The starting design is a 69-residue minibinder that rests its third and fourth helices against the ribosomal silencing factor RsfS from Staphylococcaceae.

Target: MQSKEVLELMVEACDDKRAADIKVYDVKETSPVTDYFVICHGNSERQAQAISDEVREVAHKNGLDISIEGQKQGKWILCDVGDVIVHIFQKTEREYYNLERLFKDAGDTIGG

Starting design: MSIAEELKELAKSYSSSPEDKKALKEIFKEDPEEAFEALYELAQDGEYLRNILKMMKAGAEIERELAQQ

Co-folded model of the target and the binder:
């Protein structure tokens, strides 16, 4: 499966559980380890957990290996799907850590 | 070794094991703000990015734990 198809599946999974402010960063030209980052948030720990559950379900249905960390707390959930890495935050954690600076400091969301 | 050097060395093999999380916590105890800033800078370099991202997430959890003392 091409990495863009994985991206579309992951974004759809997040959207199906009403993830807010889904941002996609194409890092194929700036990172050797993955092709895309997806950053989004839920308004509660429970919603963030529900989003990650859907991400896991969609990955499994499509035969994709996935590793999930941080689901128990529901504040910052990292879903590694190989070619796509999904970060699901609770809203206040997203605002505090501002992980997106990693990609904006390189110029824009699709490299610099 | 500086905090940044300790974090870079840990990032080479970071697997989120209990041992790795304990090592990360000891580094964060020295100066949590400096530790998180160092992780951010290491992530910008791109080396070991998967491990650095896991360490940033774990670092955020550690900071919350330390703040609840």
């Amino acid at each position: 499966m091409q990495s863009k198809e994985v991206l579309e599946l992951m974004v759809e999974a997040c959207d199906d559980k009403r993830a807010a402010d889904i941002k996609v960063y194409d890092v194929k030209e700036t990172s050797p380890v993955t092709d895309y980052f997806v950053i989004c948030h839920g308004n509660s720990e429970r919603q963030a957990q529900a989003i990650s559950d859907e991400v896991r379900e969609v990955a499994h249905k499509n035969g994709l290996d996935i590793s999930i960390e941080g689901q128990k707390q529901g504040k910052w959930i990292l879903c590694d799907v190989g070619d796509v890495i999904v970060h699901i935050f609770q809203k206040t954690e997203r605002e505090y850590y501002n992980l997106e600076r990693l990609f904006k400091d390189a110029g824009d969301t699709i490299g610099g | 070794m500086s905090i940044a050097e300790e974090l870079k060395e840990l990032a080479k093999s970071y697997s989120s094991s209990p041992e790795d999380k304990k090592a990360l916590k000891e580094i964060f105890k020295e100066d949590p703000e400096e530790a998180f800033e160092a992780l951010y800078e290491l992530a910008q370099d791109g080396e070991y990015l998967r491990n650095i991202l896991k360490m940033m997430k774990a670092g955020a959890e550690i900071e919350r734990e330390l703040a609840q003392q």

Along the binder's helix 4, Leu49 and Leu53 cover the target's Phe37, while Met56, Lys57 and Ala60 gather around its Trp76. The binder's Arg50, Lys54 and Arg64 pair with the target's Asp80, Glu69 and Glu93, respectively. On helix 3, Tyr40, Ala43 and Gln44 lean on target Leu102.

All structures and binding changes here are computed predictions, not measurements. Each round mutates the best design so far, and mutations carry forward only if they improve on it.

How would you describe the impact of S16Y+A60M on binding?

Result: Strongly negative, the prediction says. The binder's loop residue Ser16 originally hydrogen-bonds to target Glu69, and its Ala60 nestles against target Trp76 and Tyr97. The variant cannot be placed reliably, so its contacts are unknown. Methionine may overfill the space, but either mutation could be responsible.

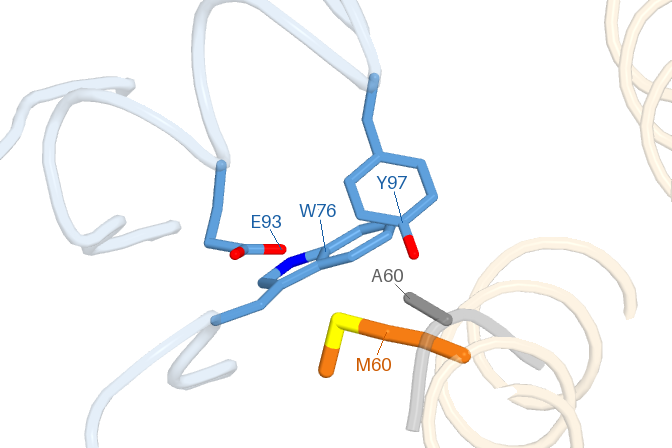
A60M beside target Trp76, Glu93 and Tyr97, with the old side chain gray, the new one orange and the target's residues blue. Throughout, dashed lines are the polar contacts of just the one model drawn; a bond that most other predictions lack is treated as absent in the text.

Gain, loss or no change from Y40W+L49M?

Result: A predicted loss. Tryptophan reaches target Leu99 but gives up the tyrosine's hydrogen bonds to the target backbone at Arg101 and Leu102. Methionine keeps the leucine's contact with target Val33 but leaves Phe37. Either replacement may fit less snugly.

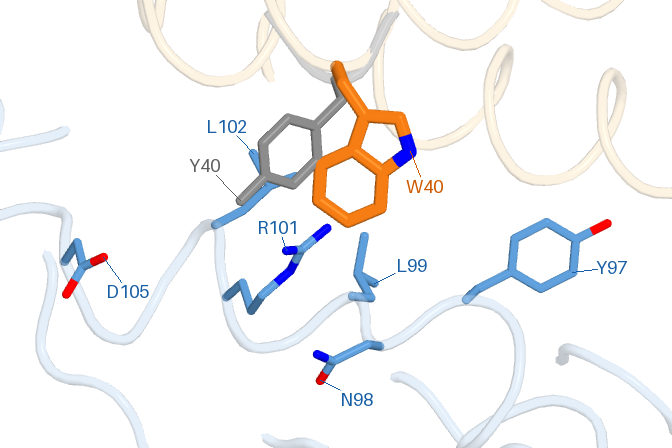
Y40W near target Leu99, Arg101 and Leu102.

Does binding get worse or better with S16T+A43K?

Result: Much worse, as modelled. No dependable arrangement emerges to show what becomes of the serine's bond to target Glu69 or the alanine's contact with target Leu102. A long, charged lysine plausibly suits that nonpolar spot poorly, though the pair cannot be separated.

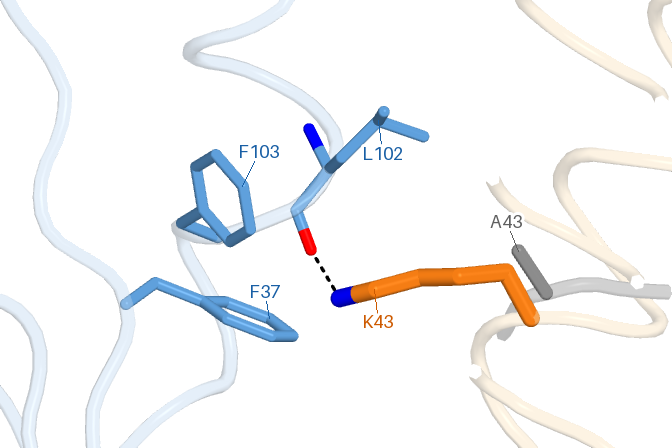
A43K near target Phe37, Leu102 and Phe103.

With L49P+L53A, does the binder become less sticky toward the target?

Result: Yes, it is predicted to be less sticky. Proline shifts from the target's Val33 and Phe37 to its Ser31 and Thr34, and alanine only grazes target Phe37 and His87, where leucine rests firmly. Uncovering the phenylalanine probably costs hydrophobic contact.

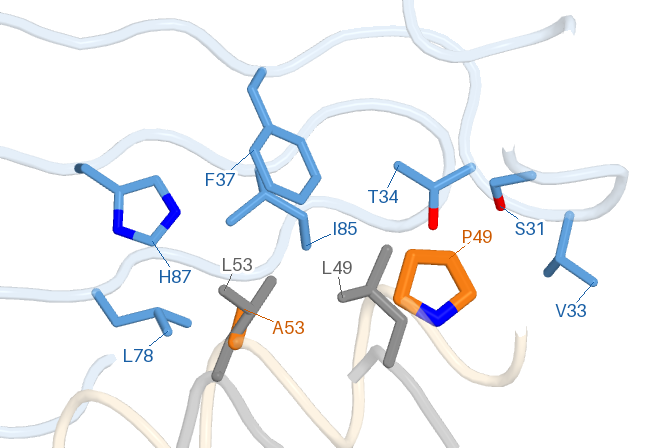
L49P+L53A near target Ser31, Thr34, Phe37 and His87.

Would you label E47K+L53T a gain, a loss or neutral?

Result: A computed gain, and both mutations carry forward. Threonine stays against target Phe37 and hydrogen-bonds to target His87, which leucine's side chain cannot do. In a binder loop, Lys47 brushes target Thr30 and Pro32, where glutamate has no lasting partner. The binder's Leu49 also trades target Val33 for Val27 and Phe103. Better seating may explain the gain, but neither mutation is tested alone.

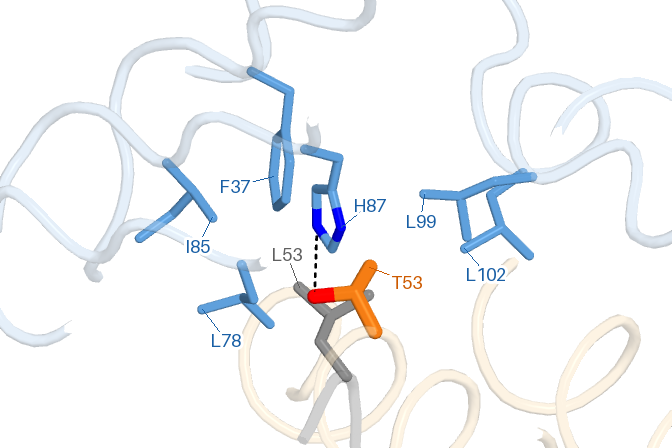
L53T beside target Phe37 and His87.

Does R50Y+E61D improve or worsen binding?

Result: It worsens predicted binding. Tyrosine hydrogen-bonds to target Asp80 but cannot reproduce arginine's salt bridge. The binder's Lys54 loses its own bridge to that residue, and Thr53 its bond to target His87. Binder position 61 makes only glancing contact either way, so lost charge pairing seems the likelier cause.

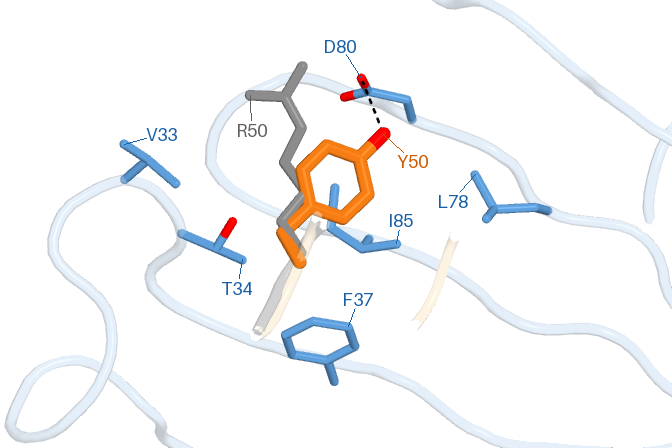
R50Y near target Phe37, Asp80 and Ile85.

What impact does T53L+K57A have on binding?

Result: Negative, by prediction. Restoring leucine removes the hydrogen bond to target His87, and the binder's Leu49 slips back toward target Val33. Alanine still meets target Glu69 and Trp76 but lacks lysine's charge and its reach to Leu78. Both changes may contribute.

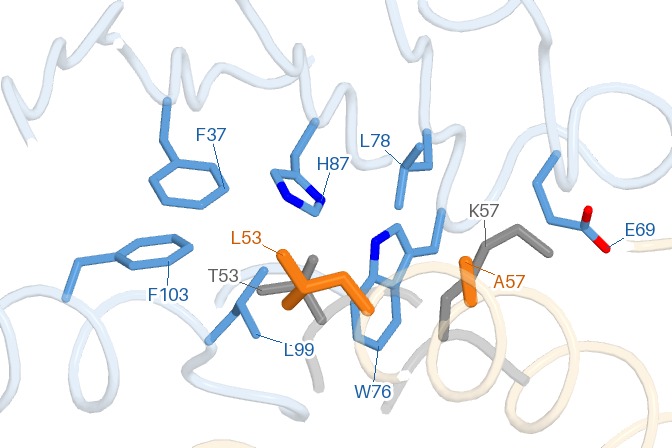
T53L+K57A near target Glu69, Trp76, Leu78 and His87.

Is E37Q+A43Q a gain, a loss or no change?

Result: A modelled loss. On binder helix 3, neutral Gln37 gives up glutamate's salt bridge to target Arg101, while Gln43 lies against target Leu102 as alanine does. The missing charge, or a polar group beside leucine, may outweigh new packing elsewhere.

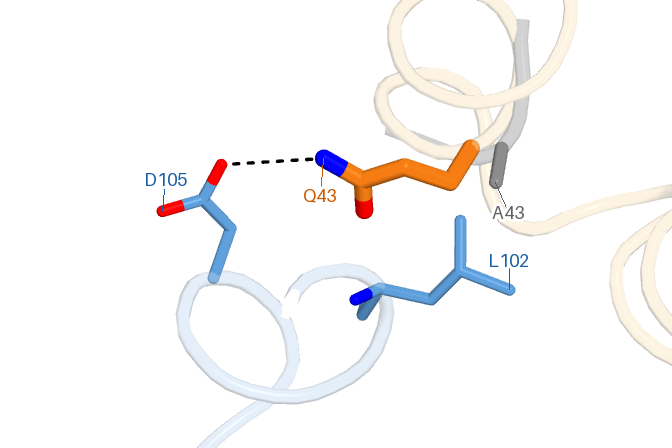
A43Q near target Leu102 and Asp105.

Is binding worse or better with Q44Y+K54R?

Result: Worse, as computed. Tyrosine only skims target Leu102, adding little over the unengaged glutamine. Arginine keeps lysine's bridge to target Asp80 and also pairs with Glu69. That looks attractive, but the binder's Glu37 and Thr53 lose their bonds to target Arg101 and His87, possibly costing more.

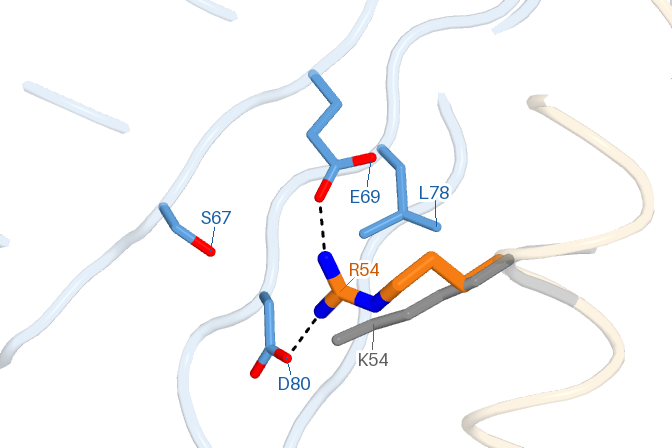
K54R near target Glu69, Leu78 and Asp80.

Does Y40H+T53L make the binder less sticky?

Result: Yes, far less sticky in the prediction, which finds no trustworthy placement. Leucine cannot keep threonine's bond to target His87, and the shorter histidine may miss tyrosine's contacts with target Tyr97, Arg101 and Leu102. Without a reliable structure, the cause stays uncertain.

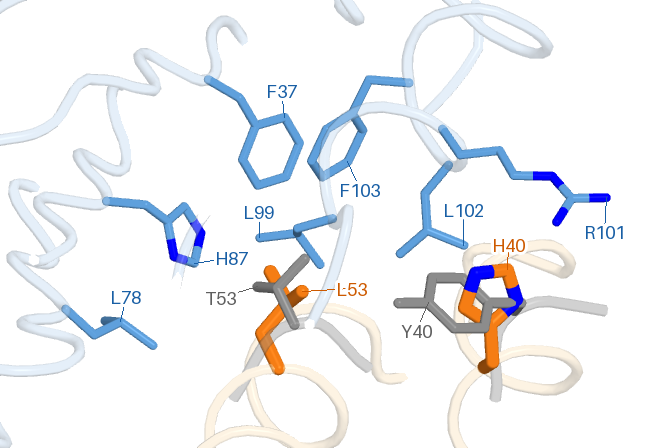
Y40H+T53L near target Phe37, His87, Arg101 and Leu102.

Which label fits Q44M+A60Y: gain, loss or neutral?

Result: A large predicted loss. Methionine picks up target Leu102, and tyrosine keeps alanine's neighbours, target Trp76 and Tyr97, while bonding to Glu93. Yet the binder's Thr53 loses its bond to target His87, and Arg64 leaves target Lys75. The big ring may wedge helix 4 out of position.

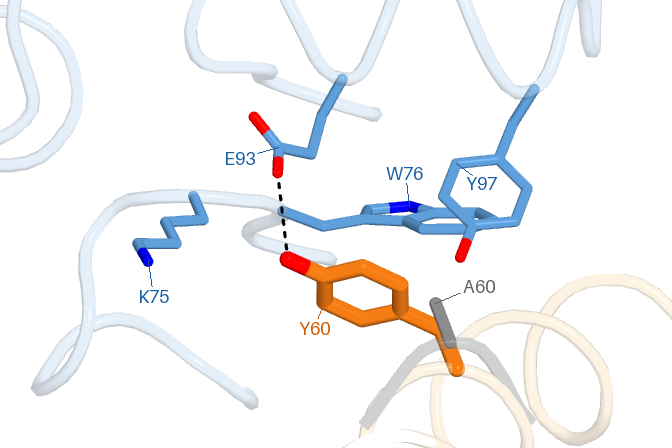
A60Y beside target Trp76, Glu93 and Tyr97.

Can you tell whether R64L improves or worsens binding?

Result: It is expected to worsen it. Late in helix 4, arginine lies along target Lys75 and forms a salt bridge with Glu93. Leucine finds no stable partner, suggesting that this position benefits from reach and positive charge.

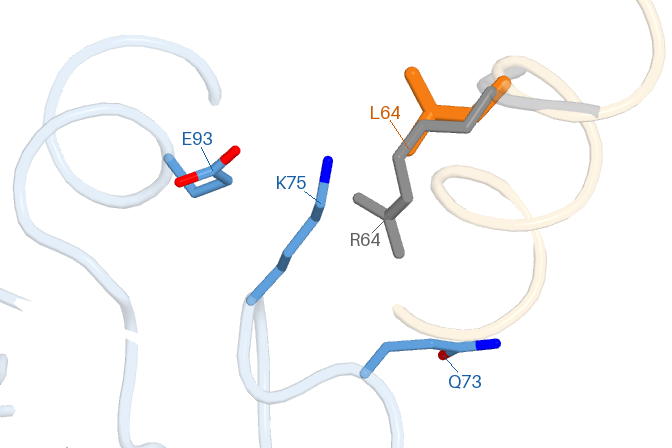
R64L near target Gln73, Lys75 and Glu93.

How would you describe the effect of A60K?

Result: Strongly negative, as modelled. Lysine pairs with target Glu93 but loses alanine's contact with Trp76, and the binder's Arg64 ends up near the like-charged target Lys75. With methionine and tyrosine also appearing in much poorer variants, this lone mutation suggests that position 60 needs to stay small.

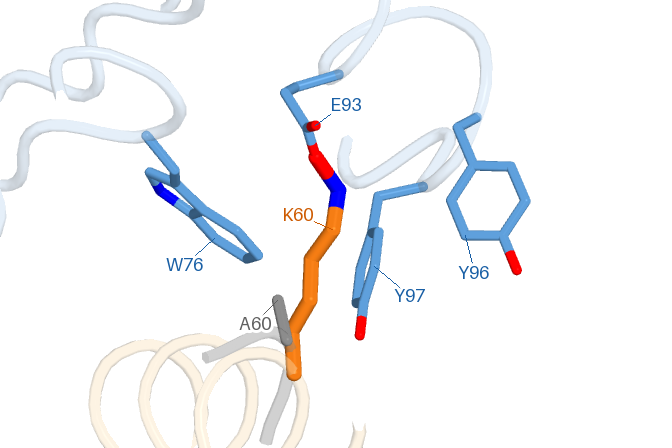
A60K beside target Trp76, Glu93 and Tyr97.

Gain, loss or no change from M56W?

Result: A large computed loss. Tryptophan retains methionine's contacts with target Trp76 and Leu102, adding Leu99 and a bond to the Tyr97 backbone. However, the binder's Phe36 and Tyr40 lose their holds on target Tyr97, and Thr53 its bond to target His87. The rigid ring probably displaces its neighbours.

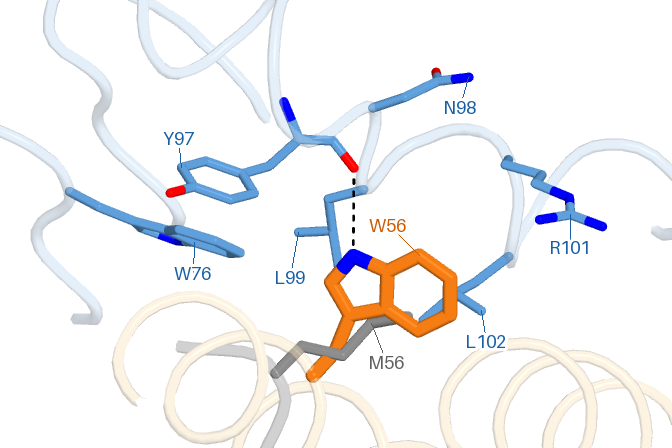
M56W among target Trp76, Tyr97, Leu99 and Leu102.

Does L49E make binding worse or better?

Result: Far worse, by prediction. Leucine sits among the target's Val27, Phe37 and Phe103, whereas glutamate keeps only Phe37. An oily patch offers a carboxylate little in exchange for shedding water, which likely explains the drop.

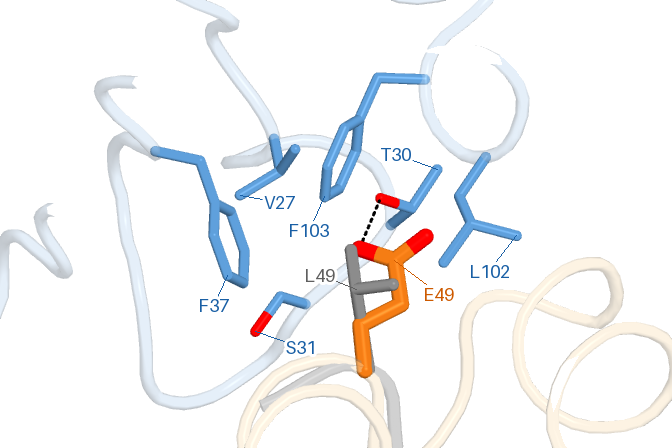
L49E near target Val27, Phe37 and Phe103.

With E63F+R64Y, does the binder become less sticky?

Result: Yes, it is expected to be much less sticky. Phenylalanine loses glutamate's hydrogen bond to target Tyr97 and hardly meets that ring. Tyrosine reduces arginine's salt bridge with target Glu93 to a hydrogen bond and leaves Lys75. This end of helix 4 seems better served by charged side chains.

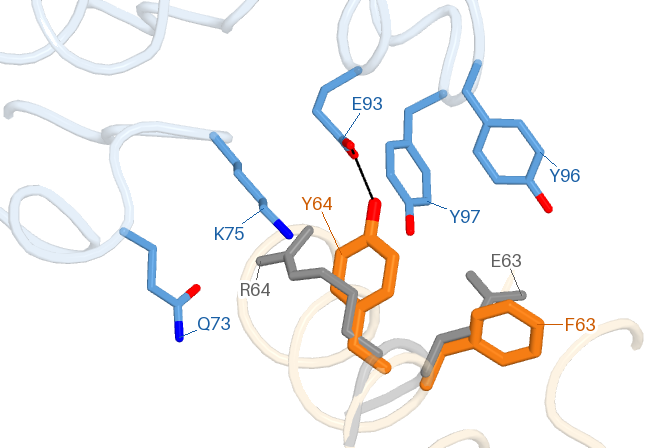
E63F+R64Y near target Lys75, Glu93 and Tyr97.

Would you call T53S+K57R a gain, a loss or neutral?

Result: A predicted gain, making this the best design so far. Serine preserves threonine's contact with target Phe37 and its bond to His87. Arginine, like lysine, lies against target Glu69 and Trp76, but also forms a salt bridge with Glu69. That bridge is a plausible benefit, although the serine may contribute too.

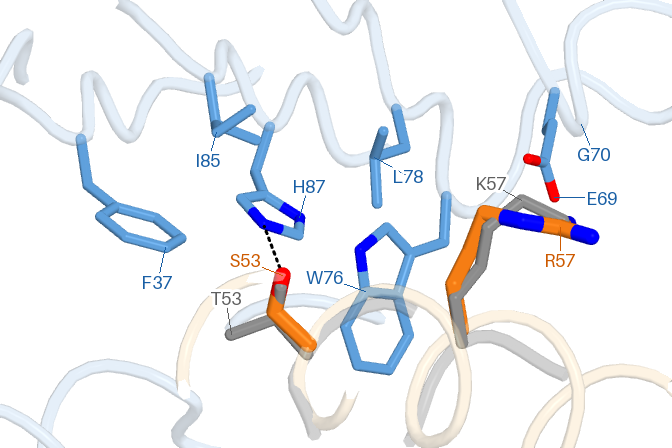
T53S+K57R near target Phe37, Glu69, Trp76 and His87.

Does R57D improve or worsen binding?

Result: It worsens modelled binding. Aspartate still touches target Trp76, but the bridge to Glu69 disappears, as does the bond from binder Ser53 to target His87. A short, negative side chain probably suits this acidic neighbourhood poorly.

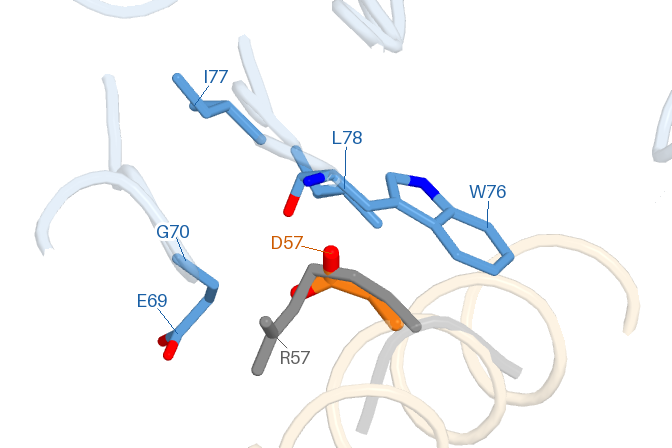
R57D near target Glu69, Trp76 and Leu78.

What is the impact of Y40M on binding?

Result: Positive, as computed, and the mutation is kept. Methionine gives up tyrosine's bond to the target's Tyr97 backbone, retains Arg101 and Leu102, and adds Leu99. Tryptophan also reaches target Leu99, in a poorer paired variant, so a slim, flexible fit may be what matters. The gain comes even though binder Ser53 loses its bond to target His87.

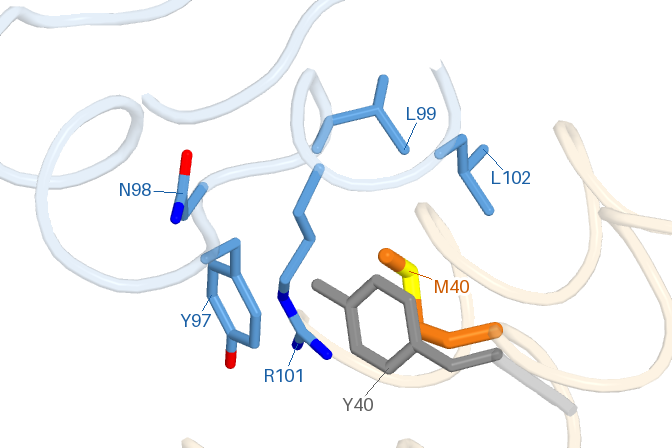
Y40M beside target Leu99, Arg101 and Leu102.

The best design overall carries Y40M+E47K+L53S+K57R. Its interface is modelled with confidence, and its predicted binding is far better than the starting design's.

Final design: MSIAEELKELAKSYSSSPEDKKALKEIFKEDPEEAFEALMELAQDGKYLRNISKMMRAGAEIERELAQQ

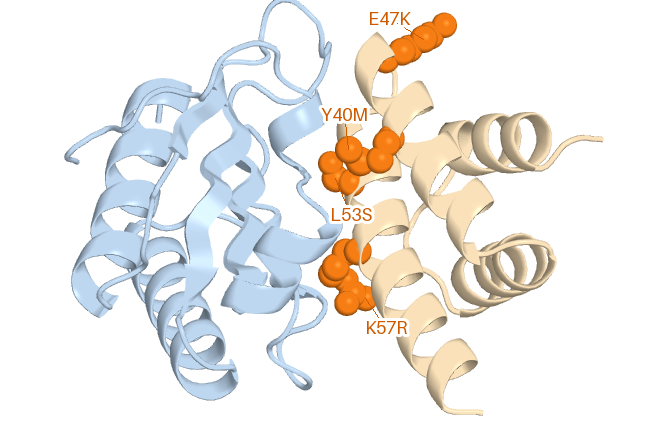
The whole final complex, with the target pale blue, the binder pale orange and the side chains that differ from the start as orange spheres.

Against RsfS, the predictions favor a closely fitted nonpolar core. That means leucine at binder position 49 against target Val27 and Phe37, flexible methionines at 40 and 56 around target Leu99, and phenylalanine at 36 with a small alanine at 60 against target Trp76 and Tyr97. Alanine also appears to suit position 43, beside target Leu102. Serine or threonine at 53 accompanies gains, though neither is tested alone and the bond to target His87 is dispensable.

Around that core, they favor complementary charges: binder Arg50 and Lys54 for target Asp80, Arg57 for target Glu69, Arg64 for target Glu93, and Glu37 for target Arg101, with Glu63 hydrogen-bonding to target Tyr97. They disfavor acids at binder positions 49 and 57, extra bulk at 56 and 60, and uncharged replacements for the salt-bridging residues. A larger side chain can make new contacts and still lower predicted binding if it unseats those already in place.